The target is a CBM2 domain-containing protein from Actinomycetes.

Target sequence: MTVKNTGQSAIDGWQLTWSYPGGQRVTSAWNATVTQSGAAVVARNTDWNRAIAPGATASFGVQGSLSGNNPSPAAFALNGSVCD

Starting nanobody, numbered sequentially: EVQLVESGGGVVQPGGSLRLSCAASGFTFSSYNMYWYRQAAGIERELIAYILTNGGTDYVDSVKGRFTISRDNSENTMYLQMNSLRAEDTGLYYCARYSTPGGQVIIIGRPPSHWGQGTLVTVSS

The two are predicted to dock like this:
């Protein structure tokens, strides 16, 4: 996953949240600390990717398991603000 | 009902200019980030430029310096000024927005939810 800071202020420390609609489970992650409670997933920055300057990106990965469909999350939020 | 209607496409020679318009209705235009995509034959739609609610803009490298995106919130219209056109710019040009008001973060590879019908730009010698 790649997020781009399109705002004019730097982000220092980020937490990306989403909800899996299809019973997907995160099994591994890299470049982020990921936790999951039911459908709710939280991906937090590492020490080395905490800063996202205006116009810059941060990338991390998740791998998960599913049983059947793999529908996309309806929305993503970064630090509580809904992403585009 | 959300509507996005592109216009201004046409046939132009290499080196020429066109100005595209995206007329918006059915939503509070000033509250949404707006996006231009293009689609060449046989290729997926690609993001080429965006303009944020605060007027901030960005472009892919292939159009940077040649294309200028702008918006007029009083007219509910976004524009794309295309200069120094090349054959590789040929394609169907779409305006688009996401489902929620103006985010400060984009998830790369997640497509917009609302699209216009597109306007065709043909650059031929």
């Amino acid at each position: 996953m790649t997020v781009k800071n399109t705002g004019q202020s730097a982000i220092d420390g980020w937490q990306l949240t989403w909800s899996y609609p299809g019973g997907q489970r995160v099994t591994s992650a890299w470049n982020a600390t990921v936790t999951q409670s039911g459908a709710a997933v939280v991906a937090r920055n590492t020490d080395w990717n905490r800063a996202i300057a205006p116009g810059a990106t941060a990338s991390f990965g998740v791998q998960g398991s599913l049983s059947g469909n793999n529908p996309s999350p309806a929305a993503f939020a970064l630090n509580g603000s809904v992403c585009d | 009902e959300v509507q996005l209607v592109e216009s201004g496409g046409g046939v132009v020679q290499p080196g020429g200019s066109l100005r595209l318009s995206c007329a918006a209705s059915g939503f509070t235009f000033s509250s949404y980030n707006m996006y231009w995509y293009r689609q060449a034959a046989g290729i997926e739609r690609e993001l080429i430029a965006y303009i944020l609610t605060n007027g901030g803009t960005d472009y892919v490298d292939s159009v940077k310096g040649r294309f200028t995106i702008s918006r007029d919130n009083s007219e509910n219209t976004m524009y794309l000024q295309m200069n120094s056109l090349r054959a590789e710019d040929t394609g169907l040009y779409y305006c688009a927005r996401y489902s929620t008001p103006g985010g400060q973060v984009i998830i790369i590879g997640r497509p917009p939810s609302h699209w216009g019908q597109g306007t065709l730009v043909t650059v031929s010698s």

All structures and binding effects described here come from computation rather than experiment.

## Trial 1: Position 35

Changing Y to F at position 35, in the binder's CDR1, is expected to reduce affinity greatly. Y35 forms a hydrogen bond with target D84. Phenylalanine keeps the ring but lacks the hydroxyl, and the variant has no reliable placement on the target, which suggests that this bond matters. The starting design remains the baseline, the best design so far.

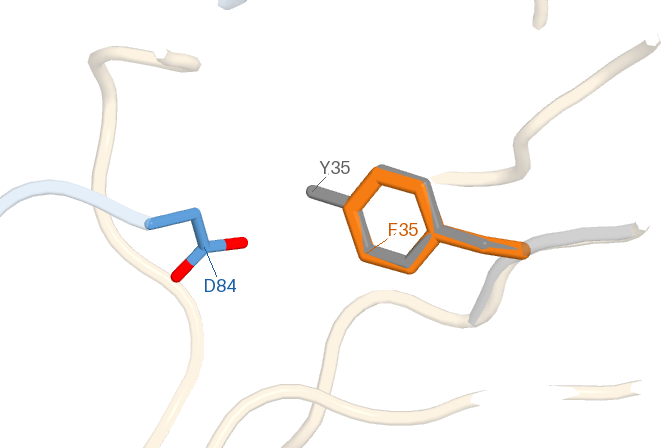
Y to F at position 35 is overlaid on the earlier pose, with the old side chain gray, the new one orange and target D84 blue. The close-ups each come from a single predicted structure, whose polar contacts are dashed; the discussion ignores those that don't recur across predictions.

## Trial 2: Position 98

With Y to L at position 98, in CDR3, the modelled interface deteriorates sharply. Y98 rests against target D84, and leucine probably cannot replace its broad, flat surface. No dependable binding arrangement emerges, so tyrosine stays.

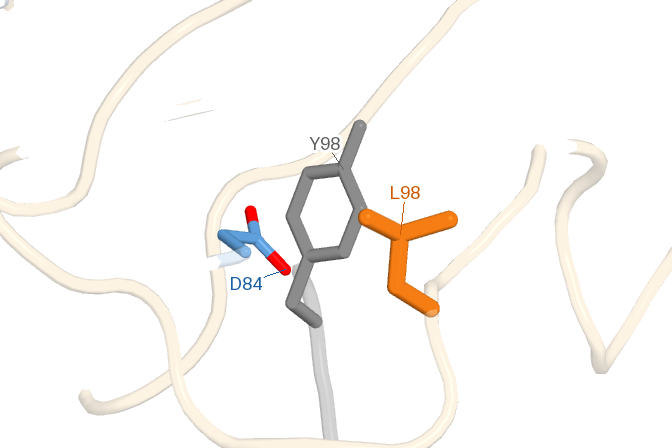
Y to L at position 98 is shown beside target D84.

## Trial 3: Position 110

The CDR3 mutation R to E at position 110 is expected to reduce affinity severely. R110 donates hydrogen bonds to the target backbone at A74, C83 and D84 and lies against F76. Glutamate cannot donate those bonds and would bring negative charge near D84. This may explain why the variant's placement is uncertain, and it is discarded.

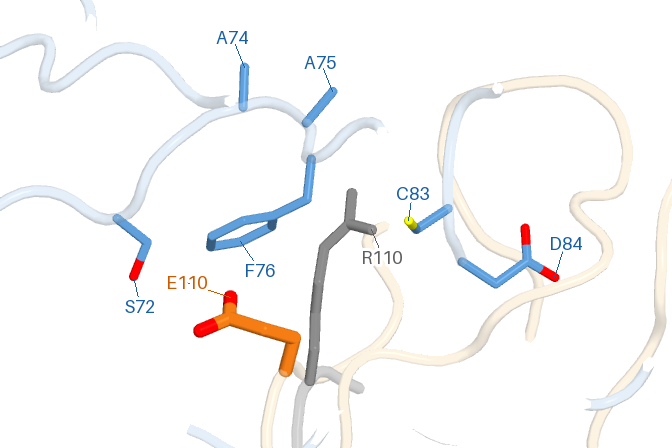
R to E at position 110 appears with target A74, F76, C83 and D84.

## Trial 4: Position 58

The modelled interface deteriorates with D to P at position 58, in CDR2. D58 forms a salt bridge with target K4, whereas proline makes no lasting contact. Binder R110 also loses its bond to the backbone of target C83. The missing charge pair is a likely cause, although proline may also distort the binder's backbone. D58 is retained.

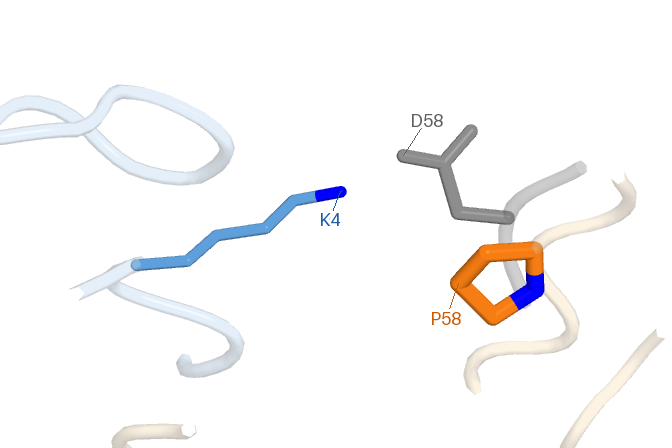
D to P at position 58 is shown with target K4.

## Trial 5: Positions 50, 52 and 110

This trial combines Y to N at position 50 and L to Y at position 52, both in CDR2, with R to Q at position 110. The modelled interface deteriorates greatly. In the baseline, Y50 hydrogen-bonds to target K4, both Y50 and L52 touch target T6, and R110 holds the target backbone. The variant yields no trustworthy complex, so the loss cannot be divided among the mutations. All are dropped.

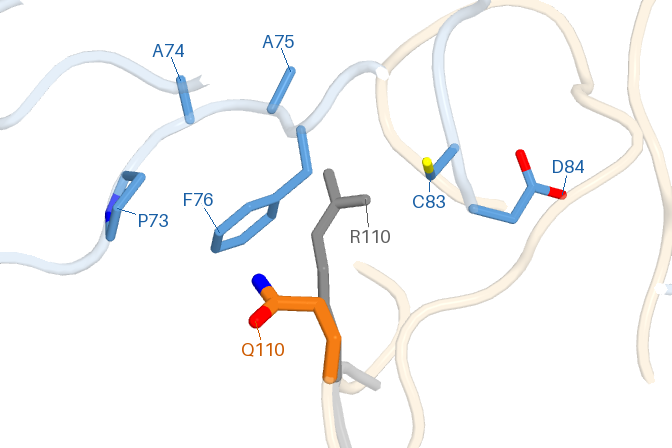
R to Q at position 110 appears among target A74, F76, C83 and D84.

## Trial 6: Position 106

Changing I to L at position 106, in CDR3, is expected to enhance affinity. The main-chain hydrogen bond with target K4 persists, while side-chain packing shifts from target T6 to D84. Leucine branches one carbon farther from the backbone, a shape that may fit this space better. The variant becomes the baseline.

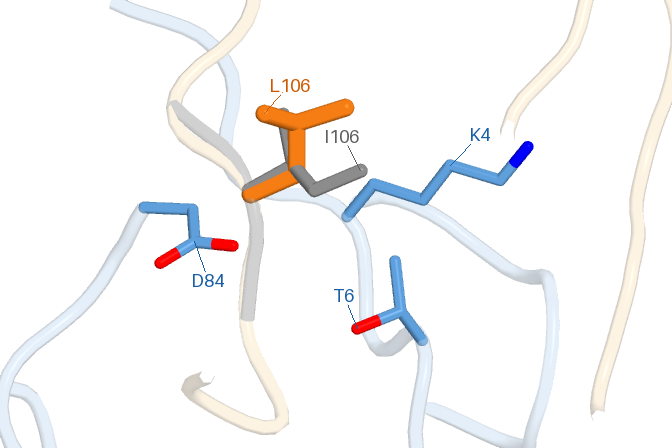
I to L at position 106 is shown with target K4, T6 and D84.

## Trial 7: Position 106 again

With L to Y at position 106, the modelled interface deteriorates sharply. Tyrosine keeps the main-chain bond to target K4 and the contact with D84, and now also leans on K4. Binder I108 loses its own contact with that lysine, while R110 gains a bond to the backbone of target D84. Crowding by the ring is possible, but these contacts do not explain so large a loss. L106 stays.

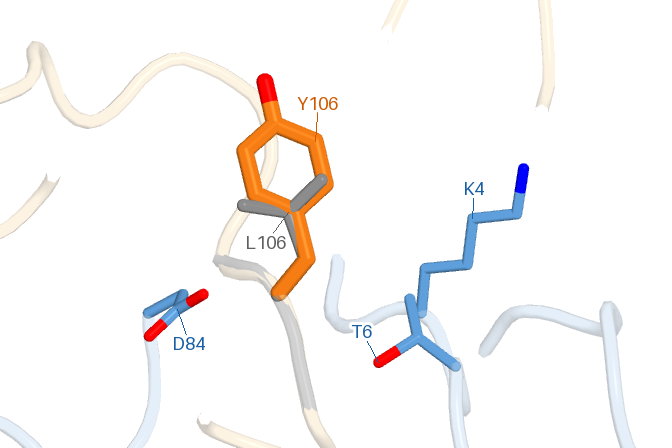
L to Y at position 106 appears beside target K4, T6 and D84.

## Trial 8: Position 104

The CDR3 mutation Q to Y at position 104 is expected to reduce affinity greatly. Q104 bonds through its backbone to target T6 and G7 and sits against G7. The variant cannot be placed reliably. Since tyrosine has the same backbone groups, the old contacts offer no clear explanation. The baseline is unchanged.

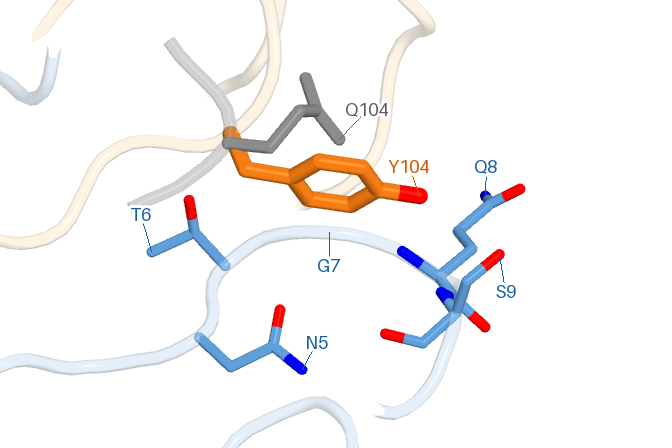
Q to Y at position 104 is overlaid on the earlier pose near target T6, G7 and Q8.

## Trial 9: Position 105

The modelled interface deteriorates severely with V to S at position 105, in CDR3. V105 nestles against target L78 and C83 while its backbone bonds to T6 and D84. Serine is smaller and polar, probably a poor match for that hydrophobic patch, and no well-defined complex results. Valine is kept.

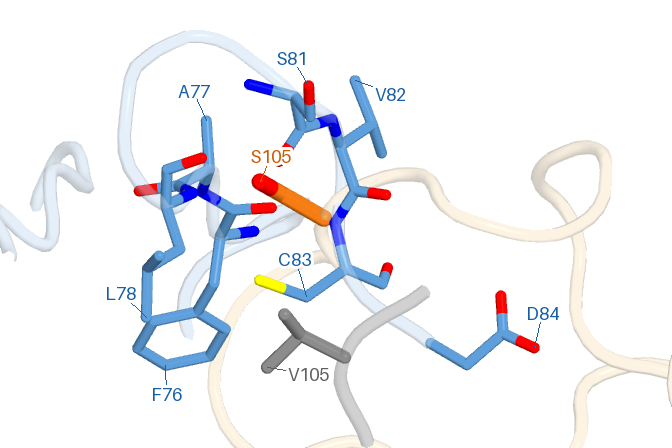
V to S at position 105 is superimposed on the earlier pose with target L78, C83 and D84.

## Trial 10: Positions 54, 104 and 106

Here N to G at position 54, in CDR2, accompanies Q to Y at position 104 and L to I at position 106. Together they are expected to reduce affinity, and the baseline stands.

N54 only grazes target Q8, and glycine makes no consistent contact. Y104 retains the backbone bonds to target T6 and G7 but lies against I11 and S81 instead of G7. I106 returns from target D84 to T6, and binder V105 loses its bond to T6. Tyrosine can therefore be accommodated at 104 in this setting, so trial 8 is unlikely to reflect a simple size limit.

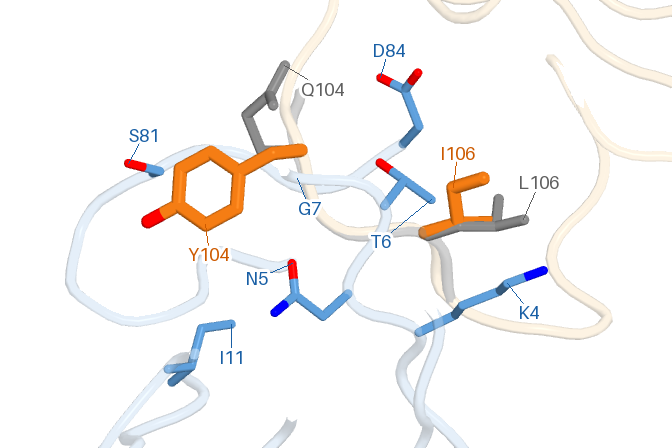
Q to Y at position 104 and L to I at position 106 appear with target T6, G7, I11, S81 and D84.

## Trial 11: Positions 35, 58 and 107

With Y to G at position 35, D to E at position 58 and I to E at position 107, the modelled interface deteriorates greatly. Glycine removes the side chain that meets target D84, and E58 lengthens the partner of target K4. In CDR3, I107 contacts target V3, F76 and C83, a nonpolar setting where a charge is probably costly. Without a reliable structure, these effects cannot be separated. None is carried forward.

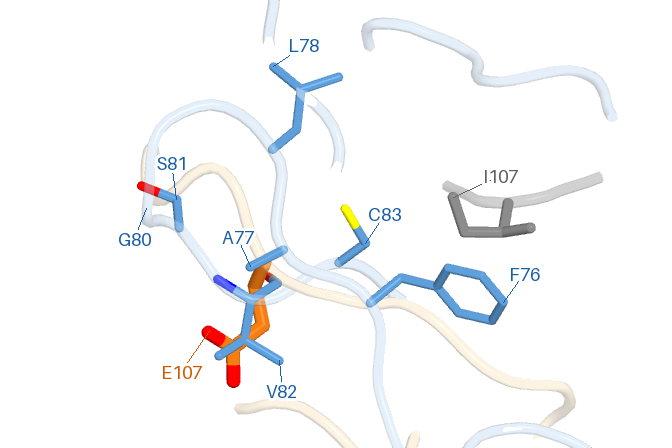
I to E at position 107 is overlaid on the earlier pose near target F76, L78 and C83.

## Trial 12: Positions 102 and 108

The CDR3 mutations G to Y at position 102 and I to Y at position 108 are together expected to enhance affinity. Position 102 makes no persistent target contact before or after. Like isoleucine, Y108 bonds to the backbone of target T2 and rests on T2 and K4, while binder I107 loses contact with target V3. A broader surface at 108 or a less flexible loop at 102 might help, but the contacts do not reveal the cause. Both mutations enter the baseline.

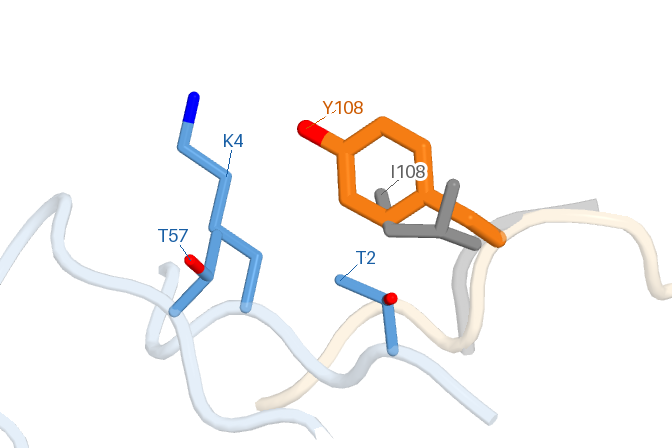
I to Y at position 108 is shown with target T2, K4 and T57.

## Trial 13: Positions 54, 58 and 105

Combining N to Q at position 54, D to H at position 58 and V to N at position 105 is expected to reduce affinity severely. The variant's binding arrangement is unresolved. N54 merely brushes target Q8, so the other mutations are likelier causes: histidine removes the negative charge facing target K4, and asparagine brings a polar amide to target L78 and C83. The set is discarded.

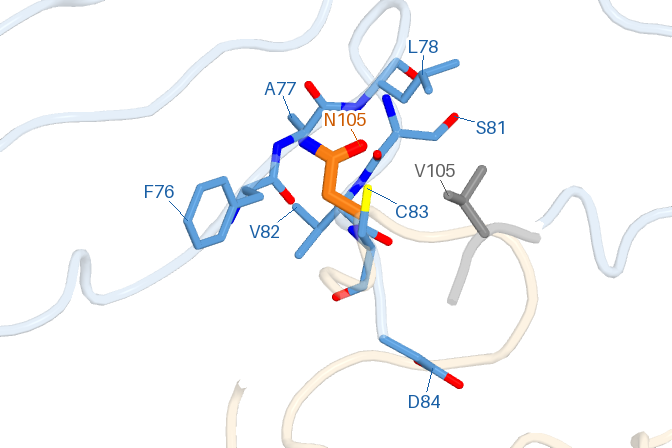
V to N at position 105 is superimposed on the earlier pose with target L78, C83 and D84.

## Trial 14: Positions 100, 103 and 104

With T to S at position 100, G to T at position 103 and Q to N at position 104, all in CDR3, the modelled interface improves. S100 preserves the contact with target V82, and N104 preserves those with target T6 and G7. Whereas G103 only skims target T6 and D84, threonine both hydrogen-bonds to D84 and presses against it. This is a plausible source of the gain, though no variant isolates it. All three mutations join the baseline.

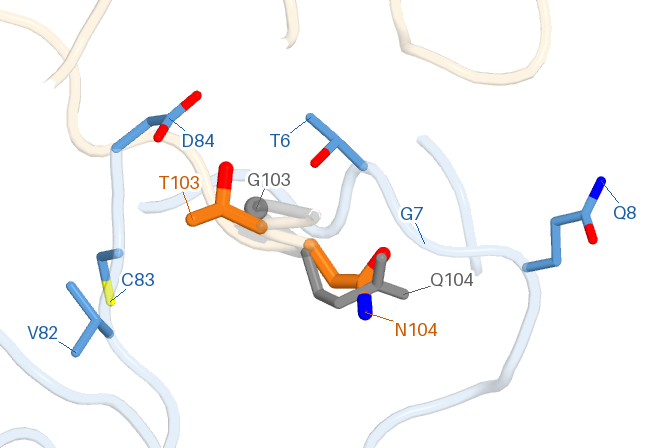
Q to N at position 104 and G to T at position 103 appear with target T6, G7 and D84.

## Trial 15: Position 100

Changing S to Y at position 100 is expected to reduce affinity greatly. Serine, like threonine before it, fits against target V82. The tyrosine variant has no dependable placement, suggesting that the site has room for a small side chain but not a bulky ring. S100 remains.

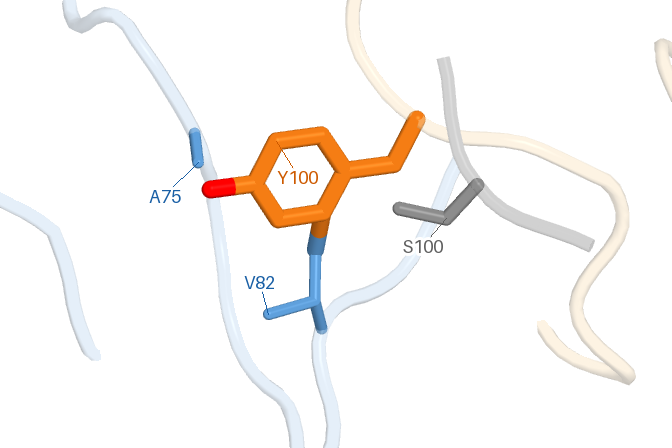
S to Y at position 100 is shown beside target A75 and V82.

## Trial 16: Positions 52, 103 and 107

This trial joins L to I at position 52, T to E at position 103 and I to L at position 107. The modelled interface deteriorates sharply, leaving no credible complex. Glutamate replaces a hydrogen-bond partner of target D84 with a charge that probably repels it. The other mutations reshape side chains that meet target T6 (position 52) and target F76 and C83 (position 107), and may also contribute. None is adopted.

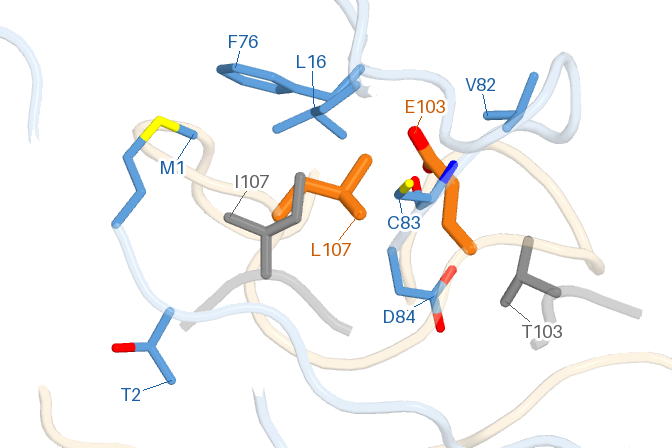
I to L at position 107 and T to E at position 103 are overlaid on the earlier pose with target F76, C83 and D84.

## Trial 17: Positions 58 and 104

Pairing D to Q at position 58 with N to H at position 104 is expected to reduce affinity severely. Neutral glutamine cannot maintain the salt bridge with target K4, and histidine puts a ring where N104 meets target T6 and G7. Either could contribute, and the variant's placement is too uncertain to tell. The baseline is kept.

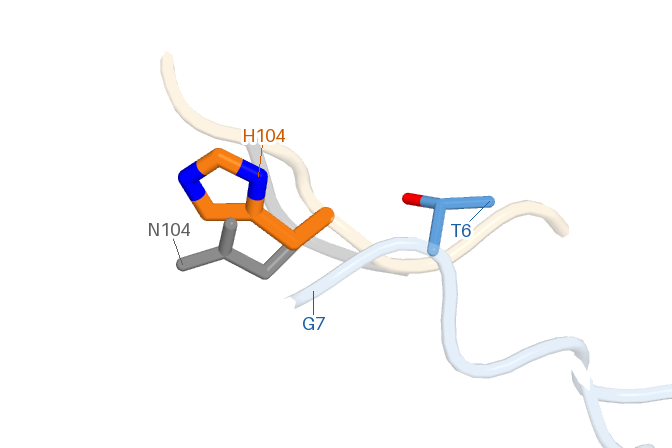
N to H at position 104 appears with target T6 and G7.

## The resulting design

The best design is the baseline from trial 14: EVQLVESGGGVVQPGGSLRLSCAASGFTFSSYNMYWYRQAAGIERELIAYILTNGGTDYVDSVKGRFTISRDNSENTMYLQMNSLRAEDTGLYYCARYSSPYTNVLIYGRPPSHWGQGTLVTVSS

It differs from the start only in CDR3, carrying S100, Y102, T103, N104, L106 and Y108. Together these mutations are expected to enhance affinity greatly, and the interface is predicted with confidence.

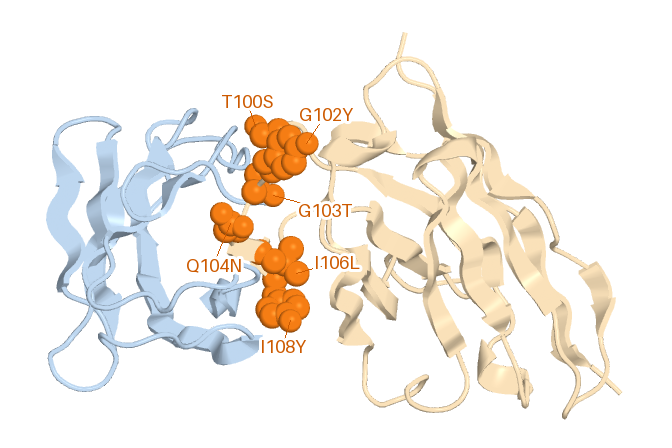
The final complex shows the target in pale blue, the binder in pale orange and the side chains that differ from the start as orange spheres.

The predictions favor a binder whose CDR3 backbone, from 104 to 108, hydrogen-bonds to the target backbone at T2, K4, T6, G7 and D84. Along this stretch, they favor hydrophobic V105 and I107 against target F76, L78 and C83, and leucine over isoleucine or tyrosine at 106. A small side chain suits 100, and an amide suits 104. Tyrosines at 102 and 108 are supported only as a pair.

Two charged target residues organize much of the rest. Target D84 is best served by hydrogen bonds from binder N33, Y35 and T103 and by the ring of Y98, with R110 bonding to the nearby target backbone. Target K4 is matched by the negative charge of binder D58 and a hydrogen bond from Y50, which joins L52 in covering target T6.

The predictions argue against removing the hydroxyl at 35, the ring at 98 or the charge at 58, reversing the charge at 110, making 105 polar, or placing tyrosine at 100, 104 or 106. Acidic side chains at 103 and 107 also look unfavorable, though that evidence comes only from combined mutations.